Client: A single histidine sits among the glutamates of a helix at this site. The target is the PH domain of opy1, from Schizosaccharomyces pombe, and the binder is a nanobody.

Target sequence: RVLKSGWLIKKGHATSTKKQLWAVLRRDQLSFYKDEKEYKTKFIFPTQDISAVAYYKEKSPKTFFLYLNEKIIRLIATSNEDAEEWVHVLRSTTG

Starting nanobody: DVQLQASGGGSVQAGGSLRLSCVASQNITDETLSGWYRQVPGSQRERVALIFNGRADYAGSVEGRFTISRDNAKNSIYLQMNNLKPEDSAVYYCRADLGRGYWGQGTQVTVSS

Structure prediction before any mutation:
């Protein structure tokens, strides 16, 4: 069951690269695909591994962070509203 | 296609109350991310309240005065607005995620001194 889906940009820390991915949140996992056809999974994170979801500062209101066991994932939503909605849904699913 | 019909706006004096309603054309559930935003001409649309799985999140400027709620049997999302202030004057838009994000057409709230 899909709780929320949409395009997010995932930033890589090591190379500062950006990759636009189709994100799909289900109750048990957050999956990232190449596109909305969902044929190829690029990343999967169990929702139980997400310990916190945080906003970035006011000057980057589309940006939010997922705190996983050993790493932090930086995500950029398509709009301010979409970022706020992702954060609320993720916090409500993982908390 | 999905439609969200917002209503309940109007003119009130400061300190008054209004209740906004938003009726969805498709079924909503507790797992339907829903909310209210508002916009003053010339400004960006801002979040007022979101609700998902019975958990509500409010903008700081309205916390304690506004309450978002949902009635799934009526496919409706509500915003109870108490102790209204002139700075609450705006067009209020309901929002729901029914596969994608949809917006209502908005309802005007005007609070006079």
């Amino acid at each position: 069951r899909v709780l929320k889906s949409g395009w997010l940009i995932k930033k890589g820390h090591a190379t500062s690269t950006k990759k636009q991915l189709w994100a799909v949140l289900r109750r048990d996992q957050l999956s990232f695909y190449k596109d909305e056809k969902e044929y190829k999974t690029k990343f999967i994170f169990p929702t139980q591994d997400i310990s916190a979801v945080a906003y970035y500062k006011e000057k980057s209101p589309k940006t939010f962070f997922l705190y996983l066991n050993e790493k932090i994932i930086r995500l950029i939503a398509t709009s301010n509203e979409d970022a706020e909605e992702w954060v609320h849904v993720l916090r409500s699913t993982t908390g | 296609d999905v439609q969200l019909q917002a209503s309940g706006g109007g003119s009130v004096q400061a300190g008054g109350s209004l209740r906004l309603s938003c009726v969805a054309s498709q079924n909503i559930t507790d797992e339907t991310l829903s909310g209210w935003y508002r916009q003053v001409p010339g400004s960006q649309r801002e979040r007022v309240a979101l609700i998902f799985n019975g958990r509500a999140d409010y903008a700081g400027s309205v916390e304690g005065r506004f309450t978002i709620s949902r009635d799934n049997a009526k496919n409706s999302i509500y915003l109870q607005m108490n102790n209204l202030k002139p700075e609450d004057s705006a067009v209020y838009y309901c929002r729901a995620d029914l596969g994608r994000g949809y917006w209502g057409q908005g309802t005007q709230v005007t609070v006079s001194s």

Numbering is sequential along each chain, with no antibody scheme. How do the two meet?

Consultant: That histidine, H88, shares a helical face with E81, E84, E85, V89 and S92. Nearby on the target lie a strand bearing L3, K4 and S5, and two loop arginines, R1 and R27. The nanobody covers this surface with its three CDR loops and part of its framework. Every structure and outcome here is computed, with no experimental confirmation. Each mutant is compared with the template, the best design so far.

Client: Assume E31->L, F52->L and D97->Y are introduced. Is binding predicted to drop?

Consultant: Yes, it's predicted to drop sharply. In the template, CDR1's E31 forms salt bridges with target R1 and R27, CDR2's F52 rests against target L3, V89 and S92, and CDR3's D97 pairs with target K4. The mutant gives up two charges and a ring together and has no reliable pose, so no one change can be blamed.

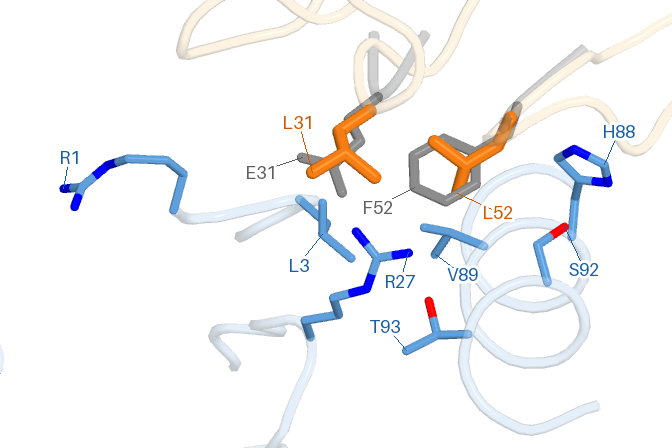
F52->L and E31->L near target R1, L3, R27 and V89, with old side chains gray, new ones orange and target residues blue. Throughout, dashed lines are the polar contacts of just the one model drawn; only those that persist from model to model count as bonds in the text.

Client: What would you anticipate from T29->L?

Consultant: A large predicted decline. T29, in CDR1, only grazes target R1, yet with leucine the binder can't be placed confidently. So faint a contact doesn't explain the loss.

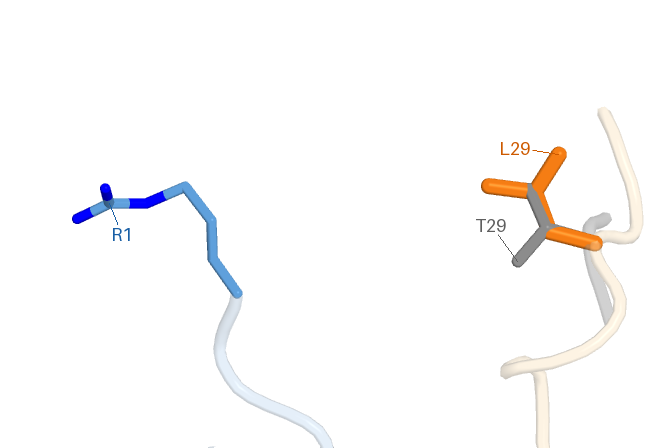
T29->L beside target R1.

Client: Which way do T29->R, D57->T and G99->R shift affinity?

Consultant: Predicted affinity falls steeply, and the pose becomes uncertain. CDR2 loses D57, which leans on target H88. The arginines arrive where T29 brushed target R1 and CDR3's G99 brushed target S5. Repulsion from that basic region is plausible, but the three effects can't be separated.

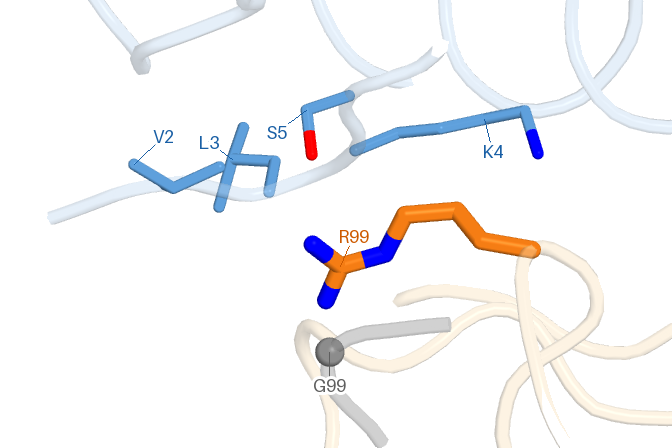
G99->R, laid onto the template's pose, near target V2, L3, K4 and S5.

Client: Would you expect L33->F, R55->G and D97->H to help engagement?

Consultant: No, they should hinder it badly, and no dependable complex emerges. CDR1's L33 sits against target E85 and V89, where a ring might be crowded. CDR2's R55 touches target S92 and makes a backbone hydrogen bond with H88; glycine could loosen that loop. Histidine also removes the acid facing target K4. Any of these could contribute.

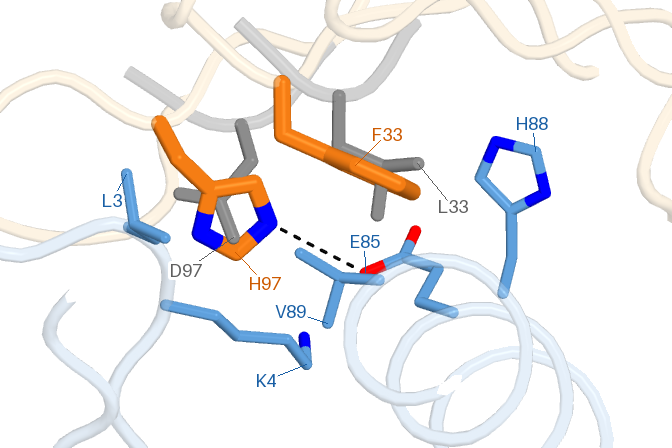
L33->F and D97->H near target L3, K4, E85, H88 and V89.

Client: Assume G99->L alone. Is binding predicted to drop?

Consultant: Yes, it's predicted to drop, with no trustworthy pose. The glycine hardly reaches target S5, so contacts offer little explanation. CDR3 may need its small size or backbone freedom.

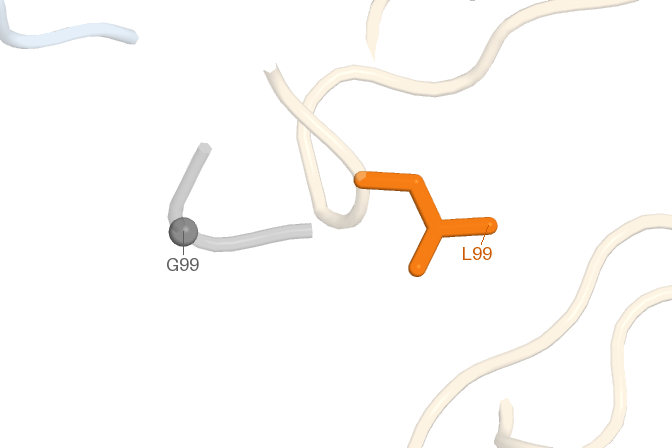
G99->L, laid onto the template's pose, with no target residue close enough to draw.

Client: What outcome would you anticipate for N53->D?

Consultant: A large predicted improvement. N53, in CDR2, has no lasting contact, whereas aspartate forms a salt bridge with target R27. It is nearly the same shape, so the added charge probably accounts for the gain. This mutant becomes the template.

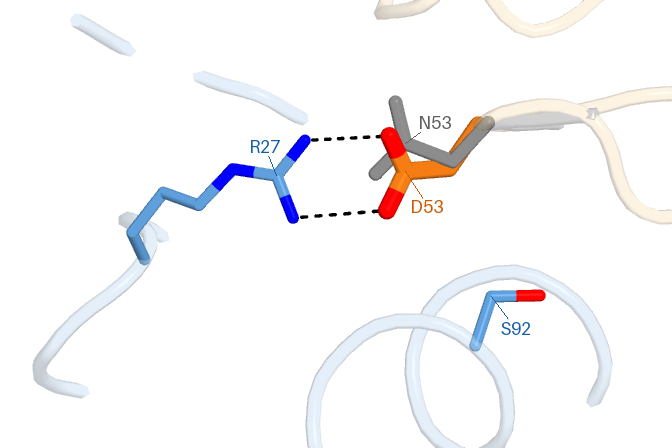
N53->D near target R27 and S92.

Client: Predict the direction for D53->N, D57->N and D97->Y together.

Consultant: Downward; affinity likely drops a long way. The salt bridges to target R27 from position 53 and to K4 from position 97 disappear, and binder L33 loses touch with target V89. N57 still meets target H88, and the tyrosine lies against target L3 and K4 and hydrogen-bonds to S5. Those new contacts apparently can't offset the losses.

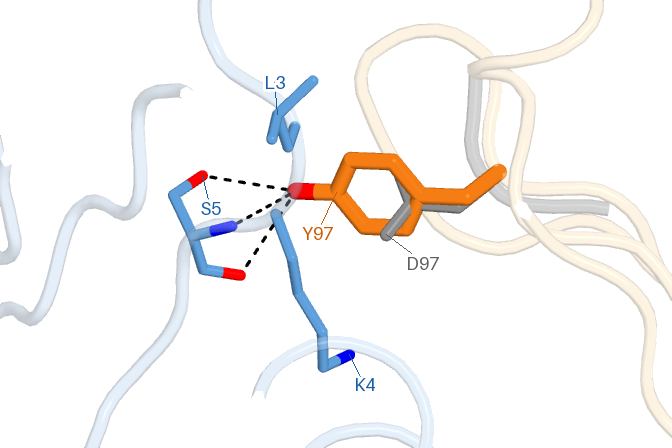
D97->Y beside target L3, K4 and S5.

Client: Would you expect E31->N to help?

Consultant: No, it should hinder engagement considerably. The shorter, neutral side chain keeps contact with target L3 but loses the salt bridges to R1 and R27. Framework Q44 gains a hydrogen bond to target N80, which seems poor compensation in this template.

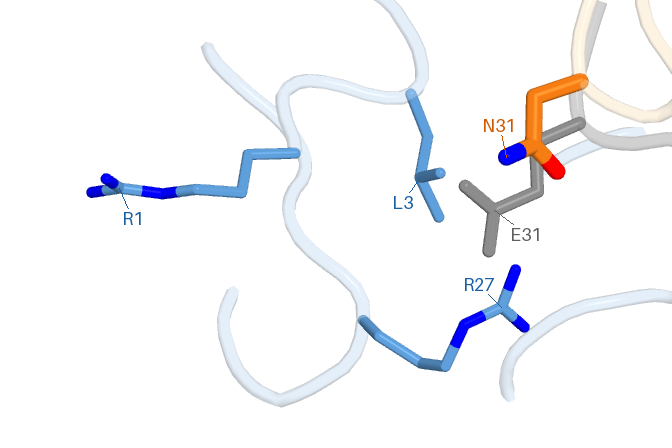
E31->N near target R1, L3 and R27.

Client: Assume F52->L by itself. Is binding predicted to drop?

Consultant: Yes, a steep drop is predicted, and the pose is no longer credible. Leucine is still hydrophobic, but probably can't span target L3, V89 and S92 as the broad, flat ring does.

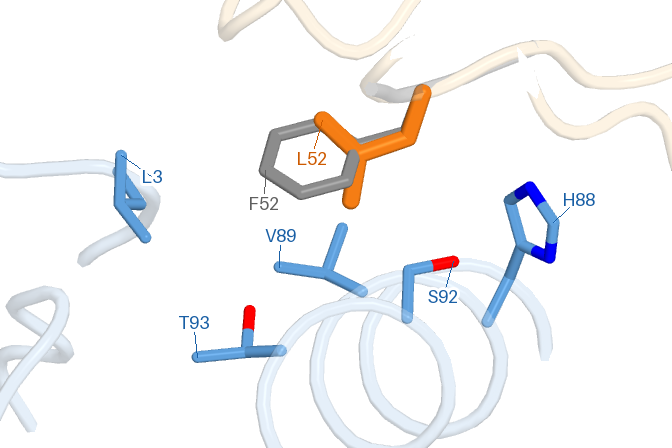
F52->L, laid onto the template's pose, near target L3, H88, V89 and S92.

Client: What would you anticipate from F52->Y, R95->N and D97->N?

Consultant: A large predicted decline, without a settled pose. Tyrosine brings a hydroxyl to a largely nonpolar patch, while the asparagines remove CDR3's charge pairs, R95 with target E85 and D97 with target K4. This doesn't show whether tyrosine alone is tolerated.

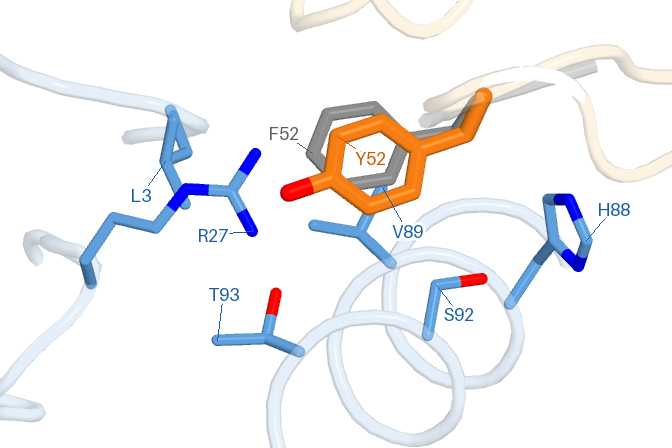
F52->Y, laid onto the template's pose, near target L3, R27, V89 and S92.

Client: Predict how R95->Q shifts affinity.

Consultant: Downward; affinity likely falls sharply. Arginine lies along target E85 and forms a salt bridge with it. Glutamine is shorter and uncharged, and the binder finds no convincing position, suggesting that this pair anchors it on the acidic helix.

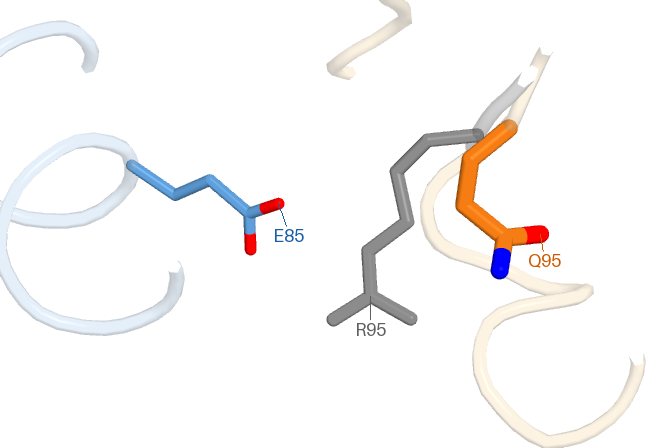
R95->Q beside target E85.

Client: Would you expect T29->S to help?

Consultant: No, predicted engagement is about the same. T29 has no steady contact in this template; serine skims target R1, and binder E31 settles against that arginine too. Given the leucine result, a small polar residue may suit this position. The template keeps threonine.

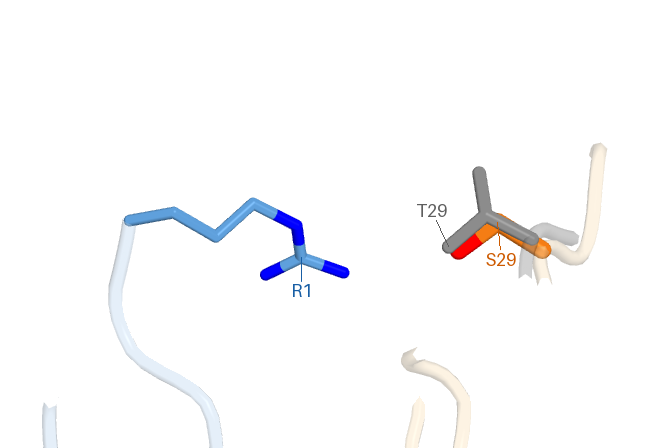
T29->S beside target R1.

Client: Assume T32->N is introduced. Is binding predicted to drop?

Consultant: No, it's predicted to rise. This CDR1 position goes from no stable contact to a light touch on target R1, and neighboring E31 now lies against R1 as well. The last mutant made similar contacts without benefit, so they don't fully explain the gain. N32 joins the template.

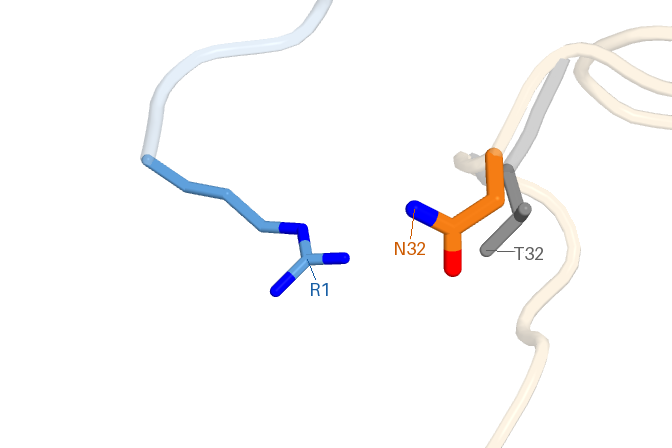
T32->N beside target R1.

Client: What would you anticipate from L50->R, F52->M and R95->K?

Consultant: A large predicted decline, with the pose in doubt. CDR2's L50 fits against target E85 and H88, where arginine adds length and charge. Methionine replaces the ring at 52 with a flexible chain, and lysine keeps the charge facing target E85 but has less reach. Their separate costs are unknown.

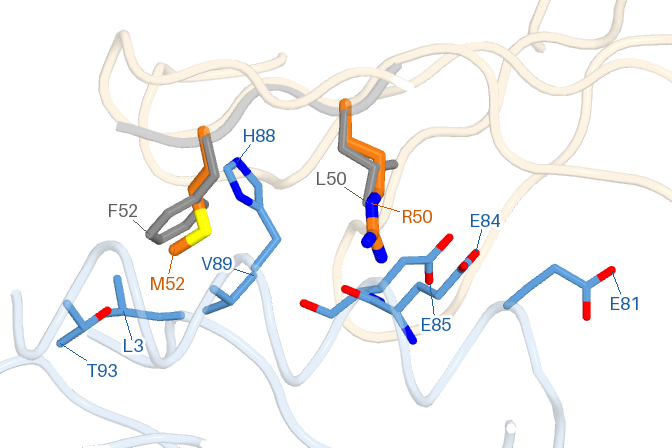
F52->M and L50->R, laid onto the template's pose, near target L3, E85, H88 and V89.

Client: Which way does F52->D shift affinity?

Consultant: Downward; affinity likely plunges, and no firm pose remains. A small charged group is a poor partner for target L3 and V89. Together with the leucine result, this suggests the patch needs a side chain both large and nonpolar.

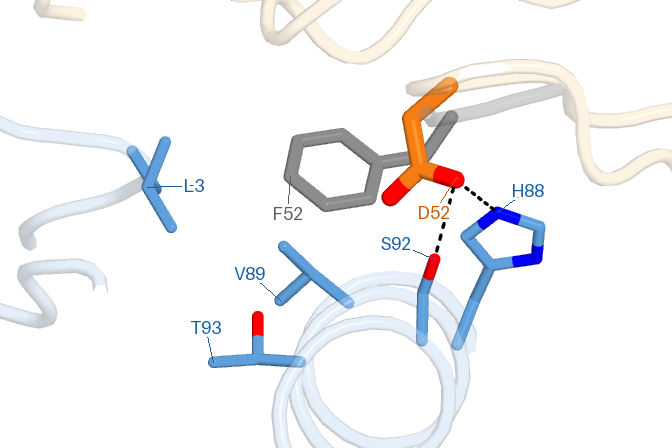
F52->D near target L3, H88, V89 and S92.

Client: Would you expect E31->N, L33->V and R55->I to help?

Consultant: Yes, they should help, and this becomes the template. N31 again gives up the salt bridges to target R1 and R27, keeping only L3. V33 still touches target E85 and V89. I55 retains the backbone hydrogen bond with target H88 and the contact with S92, and now nestles against H88 too.

Elsewhere, binder Y37 gains a hydrogen bond to the backbone of target E81, L50 reaches target E84, and R95 reaches target E81. A closer fit along the helix may outweigh the lost charge pairs. E31->N alone was costly in an earlier template, so context matters, and no single change can take the credit.

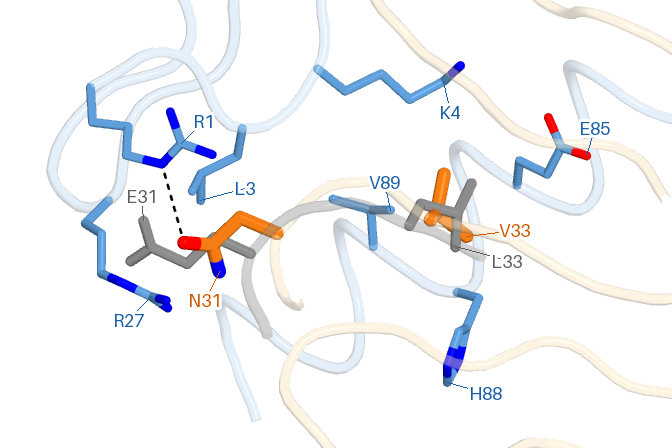
E31->N and L33->V near target R1, L3, R27, E85 and V89.

Client: Assume D97->Y alone. Is binding predicted to drop?

Consultant: Yes, it's predicted to drop. Tyrosine rests on target K4 and hydrogen-bonds to S5, including its backbone, but the salt bridge to K4 is gone. The charge pair appears to be worth more than these added contacts.

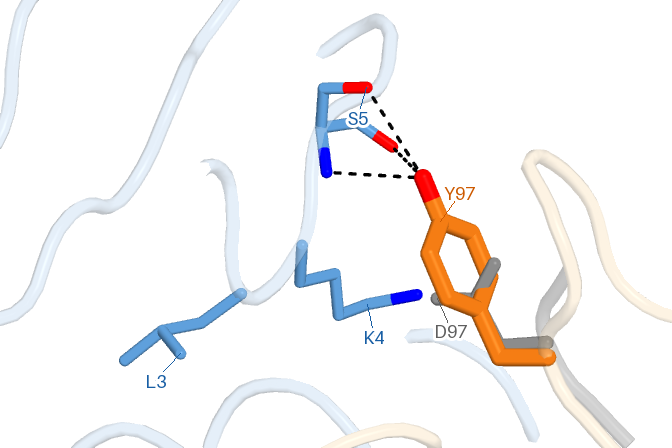
D97->Y beside target L3, K4 and S5.

Client: What would you anticipate from N31->M?

Consultant: Essentially no change in predicted binding. Both residues touch target L3, and neither can form a salt bridge with the arginines, so the extra nonpolar length seems to add nothing. The template keeps N31.

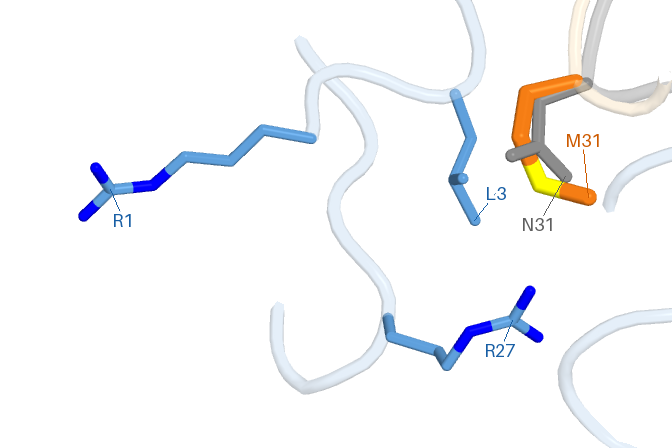
N31->M near target R1, L3 and R27.

Client: Which design is best overall?

Consultant: The one carrying N53->D, T32->N, E31->N, L33->V and R55->I. It has a confidently modelled interface and is predicted to bind far better than the start.

Final nanobody: DVQLQASGGGSVQAGGSLRLSCVASQNITDNNVSGWYRQVPGSQRERVALIFDGIADYAGSVEGRFTISRDNAKNSIYLQMNNLKPEDSAVYYCRADLGRGYWGQGTQVTVSS

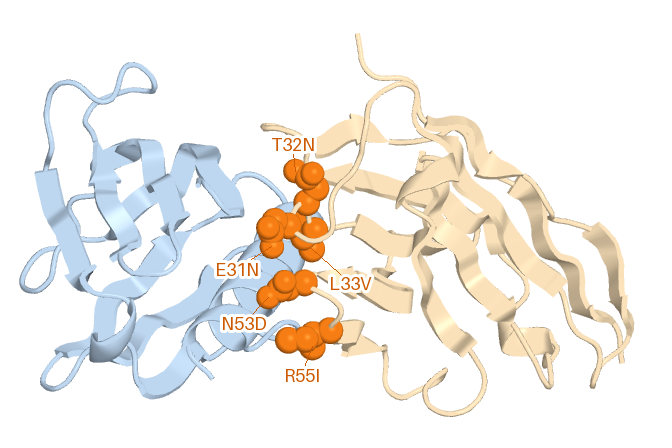
The final complex, with the target pale blue, the binder pale orange and the side chains that differ from the start as orange spheres.

Client: What does this target want from a binder?

Consultant: The predictions favor phenylalanine at binder position 52, over target L3 and V89, and three charge pairs: binder R95 with target E85, D53 with R27, and D97 with K4. They favor asparagine over threonine at 32, and V33 with I55 as part of a combination. Position 31 accepts asparagine or methionine in that setting, though it prefers glutamate to asparagine in an earlier one.

Binder Y37, Q44, R47 and W103 line the helix from target N80 to E85, while L50 and D57 meet target H88; none is tested alone. The predictions argue against leucine at 29 or 99, replacing the ring at 52 with leucine or aspartate, and trading the charges at 53, 95 or 97 for neutral side chains, even when the replacement makes more contacts.